Student: Small ribosomal subunit protein bS6, from Azobacteroides pseudotrichonymphae genomovar. CFP2, presents a sheet where greasy side chains lie beside charged ones. How can a minibinder cover the former while satisfying the latter?

The target: MNNYEAVFILTPVLSDEQVKETVNKFKDILIAEEAEIINEENWGLRKLSYPIQRKTTGFYFLLEFKSDSTIISKLETQFRRDEKVLRFLTFRQNKVFMEYALKRRNKLKETK

The starting binder: GDEVIDKIAKKAEELYRENGASPIELFPYLVEAFAEVKEKNPSEYSTDDFNRLFQRVAELFEQ

Folding the sequences together gives this model.
């Protein structure tokens, strides 16, 4: 069992309900594969560092979860198959990254 | 490899210094850049490679 983060960017041409449905789909996939969801961060609509599929903005989401390594390919396959997902990255946390994740969450709280 | 990671890290440093990017803005850039590289070459990069990229950039956040 390892700690992972999955960051994904959704197309900006979605309603709030479509965004929620899409995020819930990926959470349900993780739960069905017996992953434990530790944290969810909704970063909202953000300007992309560079255009992706001619989009200049996207909805950013981050899921932190604990799971067996074998489910990662299954999750990535689902991201890749969903046309609403512009970009995704899954990676395993190590100690240094977990410390940064805490700083990131604290800075987000400070902005409001 | 390491050469691609170095290029991404150098660009992140430029965003930090030249554009006043916040630490929050650097992380999404790193994700976007590395995700594109991994998508084009999925067998060449592991989750450990992103950790190496992040560690190189994280030292900038402490200044």
């Amino acid at each position: 069992m390892n700690n992972y983060e999955a960051v994904f960017i959704l197309t900006p041409v979605l309603s709030d309900e479509q965004v929620k449905e899409t995020v819930n789909k990926f959470k349900d996939i993780l739960i069905a594969e017996e992953a434990e969801i530790i944290n969810e961060e909704n970063w909202g609509l953000r300007k992309l560092s560079y255009p992706i599929q001619r989009k200049t903005t996207g909805f950013y989401f981050l899921l932190e979860f604990k799971s067996d390594s074998t489910i990662i390919s299954k999750l990535e396959t689902q991201f890749r198959r969903d046309e609403k997902v512009l970009r995704f990255l899954t990676f395993r946390q190590n100690k240094v990254f977990m410390e940064y994740a805490l700083k990131r969450r604290n800075k987000l709280k400070e902005t409001k | 490899g390491d050469e691609v990671i170095d290029k991404i890290a150098k660009k992140a440093e430029e965003l930090y210094r030249e554009n006043g990017a916040s630490p929050i803005e650097l992380f999404p850039y790193l994700v976007e850049a590395f995700a594109e590289v991994k998508e084009k070459n999925p067998s060449e990069y592991s989750t450990d490679d992103f950790n190496r990229l992040f560690q190189r950039v994280a030292e900038l956040f402490e200044q």

Tutor: We can compare each mutant with the current lead, the best design so far. All structures and binding effects here are computed, not measured. Mutated residues are the binder's, and the partners they touch are the target's.

Student: I24 in helix 2 touches K107, and loop residue T47 touches F91. What do I24E and T47S do?

Tutor: They are predicted to be tolerated, without gain, so the starting design stays. E24 makes a backbone hydrogen bond to R46. S47 bonds to the R92 backbone as binder N51 lets go of it, perhaps an even trade.

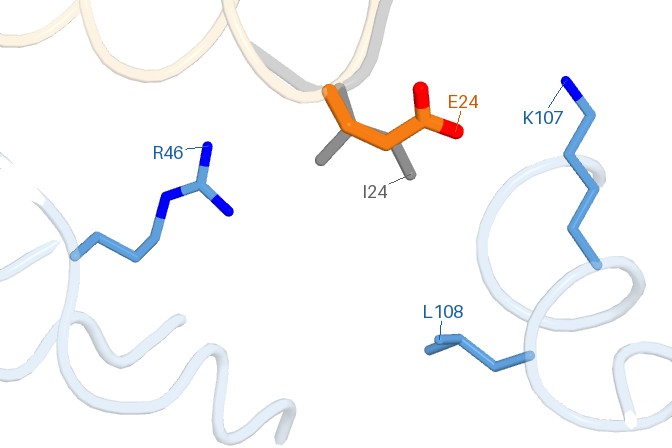
I24E near target R46 and K107, with the old side chain gray, the new orange and the target blue. In every panel, a dashed line is a polar contact in that particular model; some don't hold up in repeat predictions, and the text doesn't count them.

Student: F34 in helix 2 touches L89, T47 touches F91, and F50 in helix 3 covers both plus F97. What about F34L, T47L and F50L?

Tutor: Predicted affinity falls sharply, and no reliable pose emerges. Leucines may cover this patch less well than rings, but no mutation is isolated.

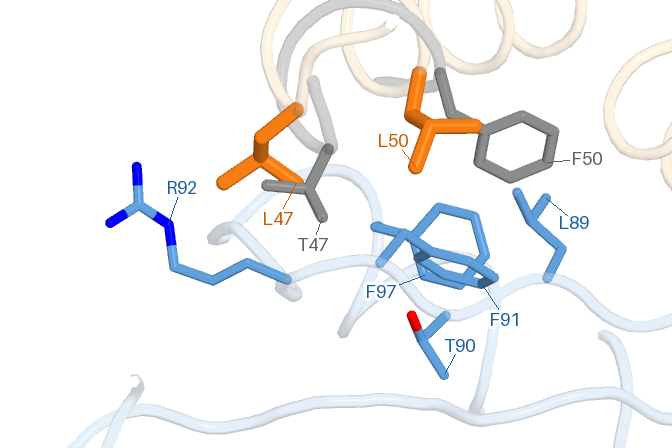
T47L and F50L laid onto the earlier pose, near target L89, F91 and F97.

Student: And I24D, beside K107, with V37E, at a helix 2 position lacking steady contact?

Tutor: The pair is predicted to improve binding and becomes the current lead. D24 forms a salt bridge with K107, which the longer glutamate did not. That may explain the gain, though E37 could contribute without touching the target.

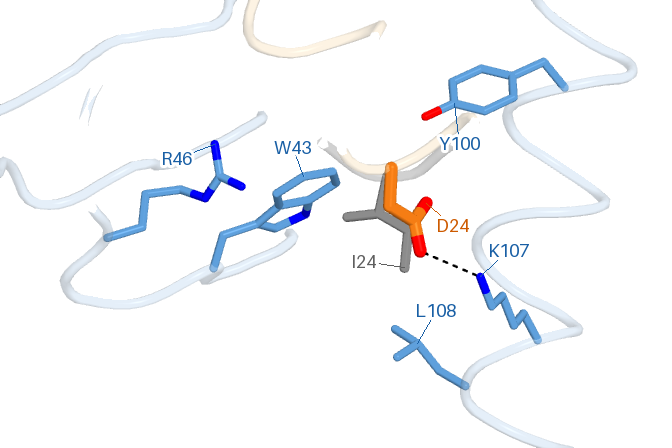
I24D near target W43, Y100 and K107.

Student: E36 in helix 2 hydrogen-bonds to Y50, and D48 in helix 3 grazes R92. How do E36R and D48E fare?

Tutor: They are expected to hurt. R36 touches Y50 without the bond, and E48 has no steady partner. Arginine may also sit poorly near the target's positive R87.

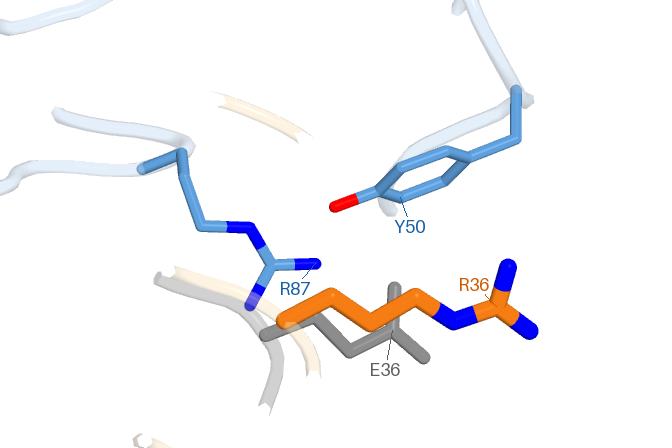
E36R beside target Y50 and R87.

Student: In helix 2, V31 touches V7 and L89, while E32 nestles against I9 and L48 and hydrogen-bonds to S49 and Y50. What of V31I with E32Q?

Tutor: Predicted affinity is far lower, with no dependable pose. The target loop may need a carboxylate, or isoleucine may crowd the sheet.

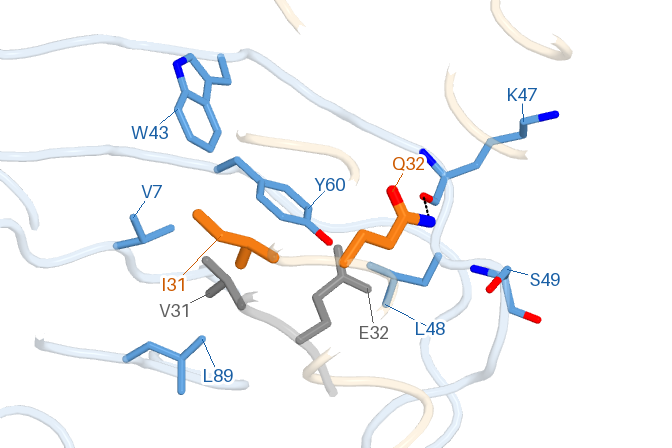
V31I and E32Q near target V7, S49 and L89.

Student: P28 in helix 2 rests against W43 and Y60. What does P28Q do?

Tutor: Predicted affinity rises, making this the current lead. Q28 hydrogen-bonds to R46 and the K47 backbone, and its own backbone bonds to Y60. Glutamine probably satisfies polar groups that proline, with no hydrogen-bond donor, cannot.

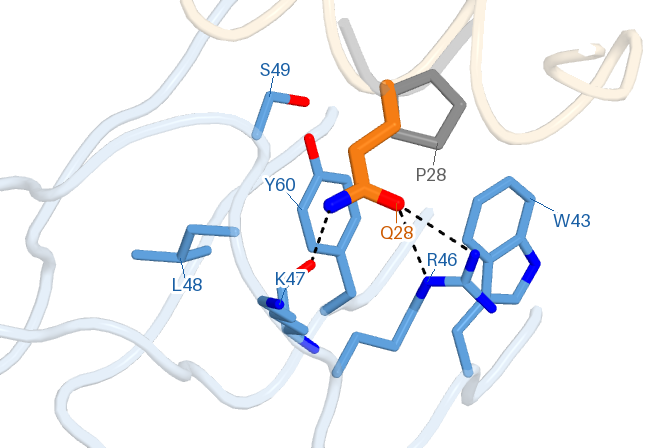
P28Q among target R46, K47 and Y60.

Student: Given those bonds to R46, K47 and Y60, how does Q28I compare?

Tutor: It is predicted to impair binding. Isoleucine lies against W43 and Y60, but that packing apparently cannot replace the hydrogen bonds.

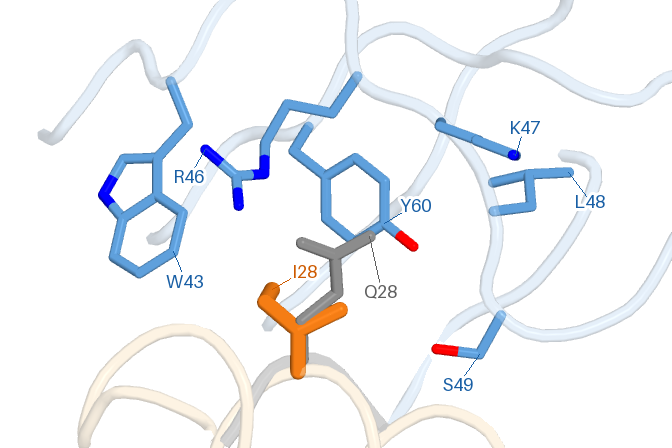
Q28I near target W43, R46 and Y60.

Student: F50 now covers L89 and F91. What about F50Q?

Tutor: Predicted affinity is lower. Q50 touches both and adds a bond to the T90 backbone, yet a polar amide probably suits this greasy patch less well.

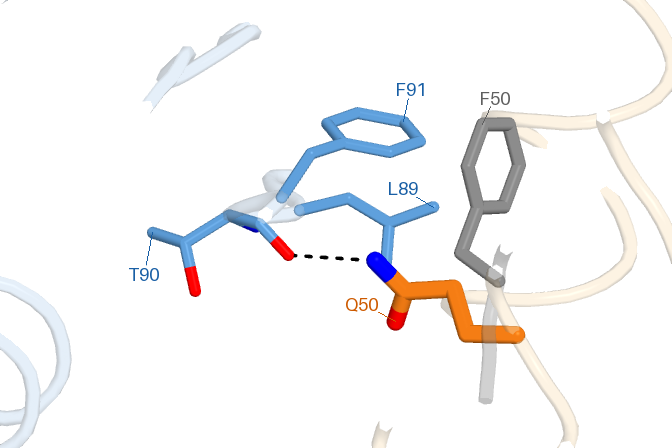
F50Q beside target L89, T90 and F91.

Student: Along helix 2, E32 holds the S49 loop, A35 touches R87 and L89, and E39 meets R80 and F88. What follows from E32Q, A35L and E39W?

Tutor: They are predicted to be very damaging. The pose shifts: Q32 touches only Y60, L35 meets F88 and L89, and W39 reaches Y50, I52 and R87. Lost loop bonds and added bulk are both plausible causes.

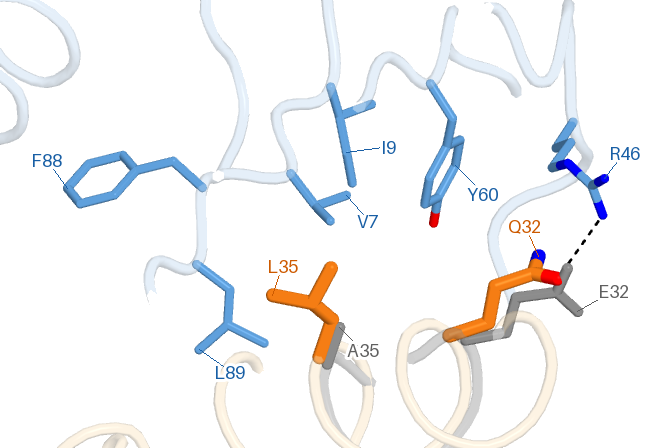
E32Q and A35L near target Y60, F88 and L89, with the old binder laid onto the new pose.

Student: Q28 bonds to R46, K47 and Y60, and N51 in helix 3 to the R92 backbone. How about Q28Y with N51S?

Tutor: This mutant is expected to hurt binding. S51 keeps the R92 bond, whereas Y28 merely leans on W43, R46 and Y60, making position 28 the likelier cause.

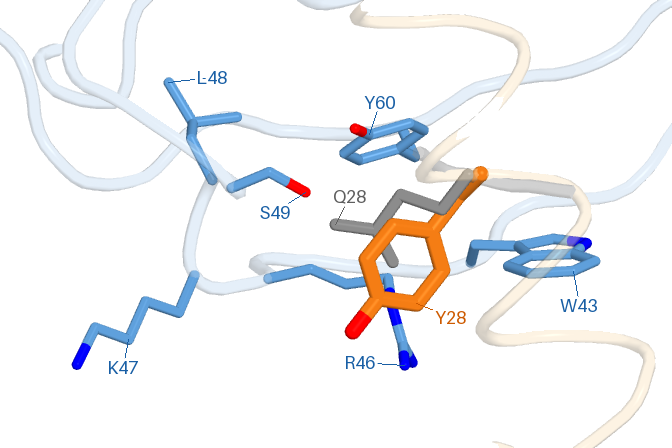
Q28Y among target W43, R46 and Y60.

Student: K38 in helix 2 pairs with E76, and F50 covers L89 and F91. What do K38A and F50N do?

Tutor: Predicted affinity falls steeply. N50 makes the same contacts as glutamine did, and A38 loses the salt bridge, so two costs may add up.

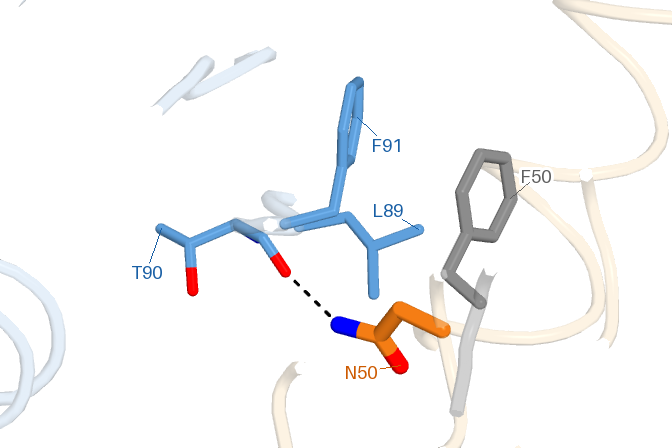
F50N beside target L89, T90 and F91.

Student: And E32W with K38M, at the contacts with the S49 loop and E76?

Tutor: They are predicted to impair binding severely, leaving the pose uncertain. Tryptophan may be too large for the loop, and methionine cannot form a salt bridge.

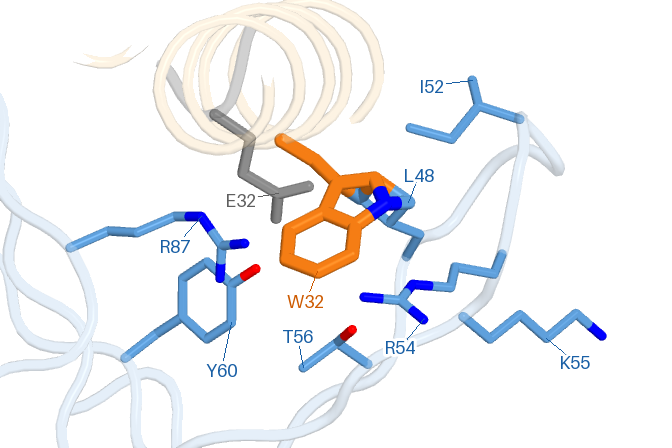
E32W near target L48, I52, Y60 and R87.

Student: F27 in helix 2 touches V7, F91, F97 and Y100, E39 pairs with R80, and F61 in helix 3 touches Y100. What of F27W, E39V and F61I?

Tutor: Predicted affinity is much lower. With no trustworthy pose, contacts cannot say why, though tryptophan might overfill its space.

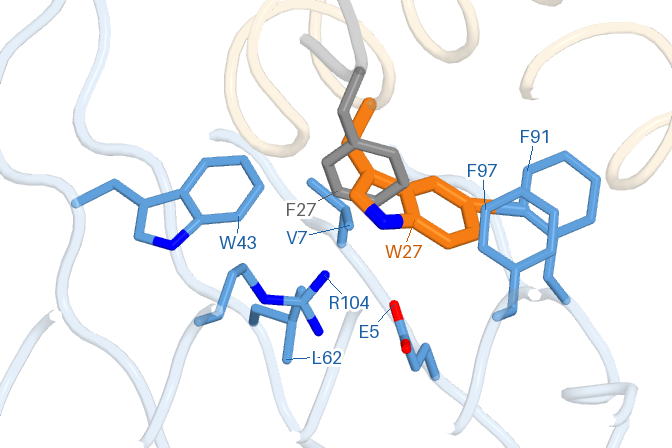
F27W among target V7, W43, F91 and F97.

Student: E39 meets R80 and F88, N51 meets R92 and N94, and Q55 in helix 3 touches V96. What of E39Q, N51V and Q55L?

Tutor: Together they are predicted to be advantageous, and all enter the current lead. Q39 has no steady partner, V51 settles against F91 and F97, and L55 against V96. Nonpolar packing plausibly outweighs the lost polar bonds, though individual contributions are unknown.

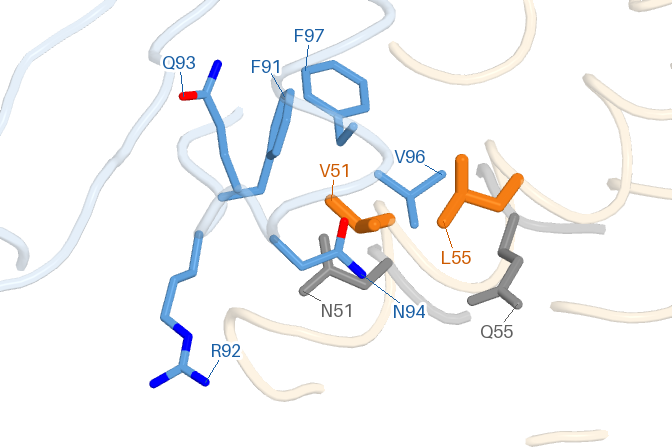
N51V and Q55L near target F91, V96 and F97.

Student: F27 now sits against V7, W43 and L62. What does F27L do?

Tutor: This single mutation is expected to hurt greatly. Leucine reaches only W43, suggesting that the ring is needed to span the patch.

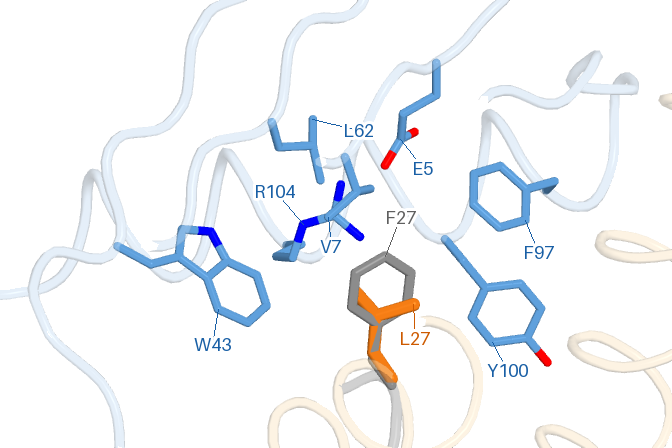
F27L near target V7, W43 and L62.

Student: Q28 bonds to R46, K47 and Y60, and V51 touches F91 and F97. How do Q28E and V51M fare?

Tutor: Predicted affinity falls a long way. E28 gains a salt bridge with R46 but loses the K47 and Y60 bonds, while M51 extends to Q93 and N94. Glutamine's donor may be missed, or methionine may fit poorly.

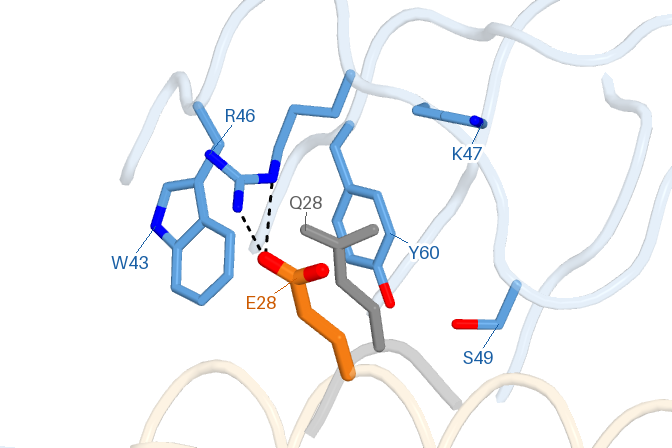
Q28E beside target R46, K47 and Y60.

Student: A33 in helix 2 brushes Y50, F50 covers L89 and F91, and L55 touches V96. What about A33K, F50A and L55K?

Tutor: The combination is predicted to be highly damaging. The lysines touch Y50 and V96, but A50 no longer reaches L89. Losing the ring is a likely contributor.

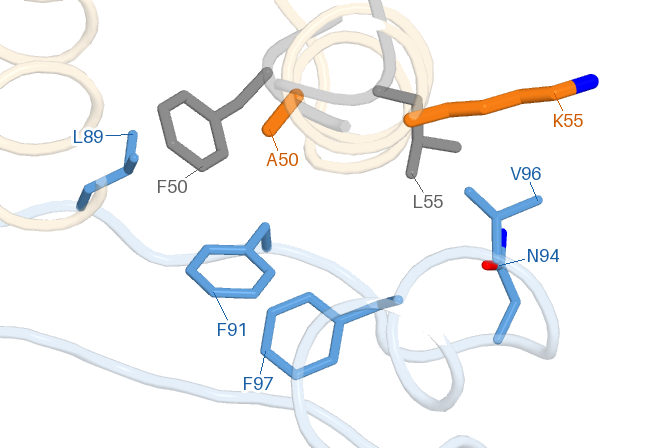
F50A and L55K near target L89, F91 and V96.

Student: At those same L89, F91 and V96 contacts, what do F50Y and L55F do?

Tutor: Predicted affinity is far lower. Both keep their partners and F55 adds F97, but binder F27 loses target V7 and L62. The hydroxyl or extra bulk may unseat the binder; the contacts leave this unresolved.

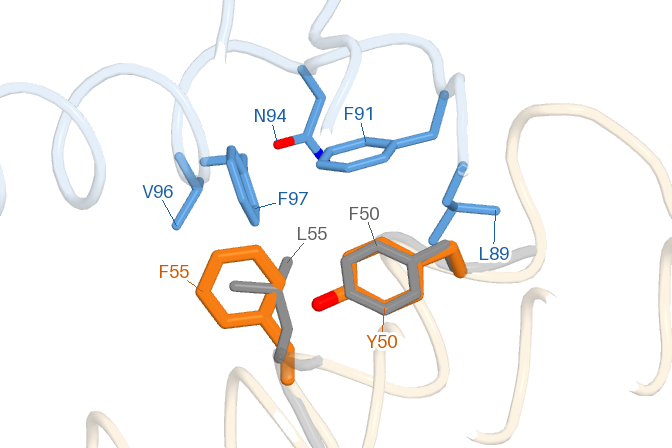
F50Y and L55F near target L89, F91, V96 and F97.

Student: Which design comes out best?

Tutor: The one carrying I24D, P28Q, V37E, E39Q, N51V and Q55L, whose predicted affinity is far higher than the starting binder's.

Its sequence: GDEVIDKIAKKAEELYRENGASPDELFQYLVEAFAEEKQKNPSEYSTDDFVRLFLRVAELFEQ

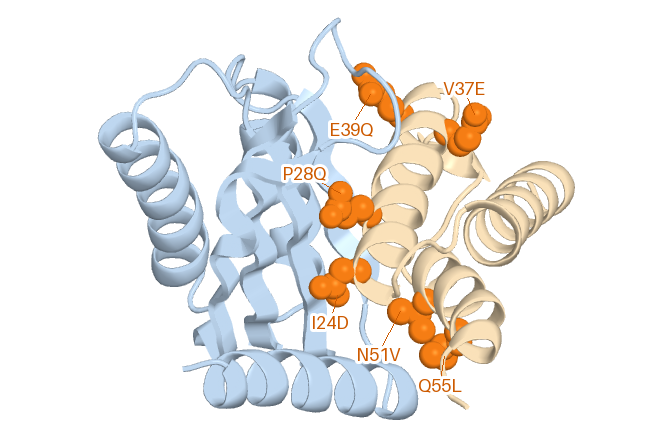
The final complex, with the target pale blue, the binder pale orange and the changed side chains as orange spheres.

Student: So what does this target want from a binder?

Tutor: The predictions favor a nonpolar core with well-matched polar edges. Single mutants give the clearest evidence: phenylalanine at binder position 27 over target V7, W43 and L62, phenylalanine at 50 over L89 and F91, and glutamine at 28 bonding to R46, K47 and Y60.

Combined mutants suggest keeping glutamate at 32 for the target's S49 loop, lysine at 38 for E76, aspartate at 24, and aliphatic side chains at 51 and 55 for F91, V96 and F97. The predictions argue against shrinking either phenylalanine, making position 50 polar, or trading the hydrogen bonds at 28 and 32 for bulk.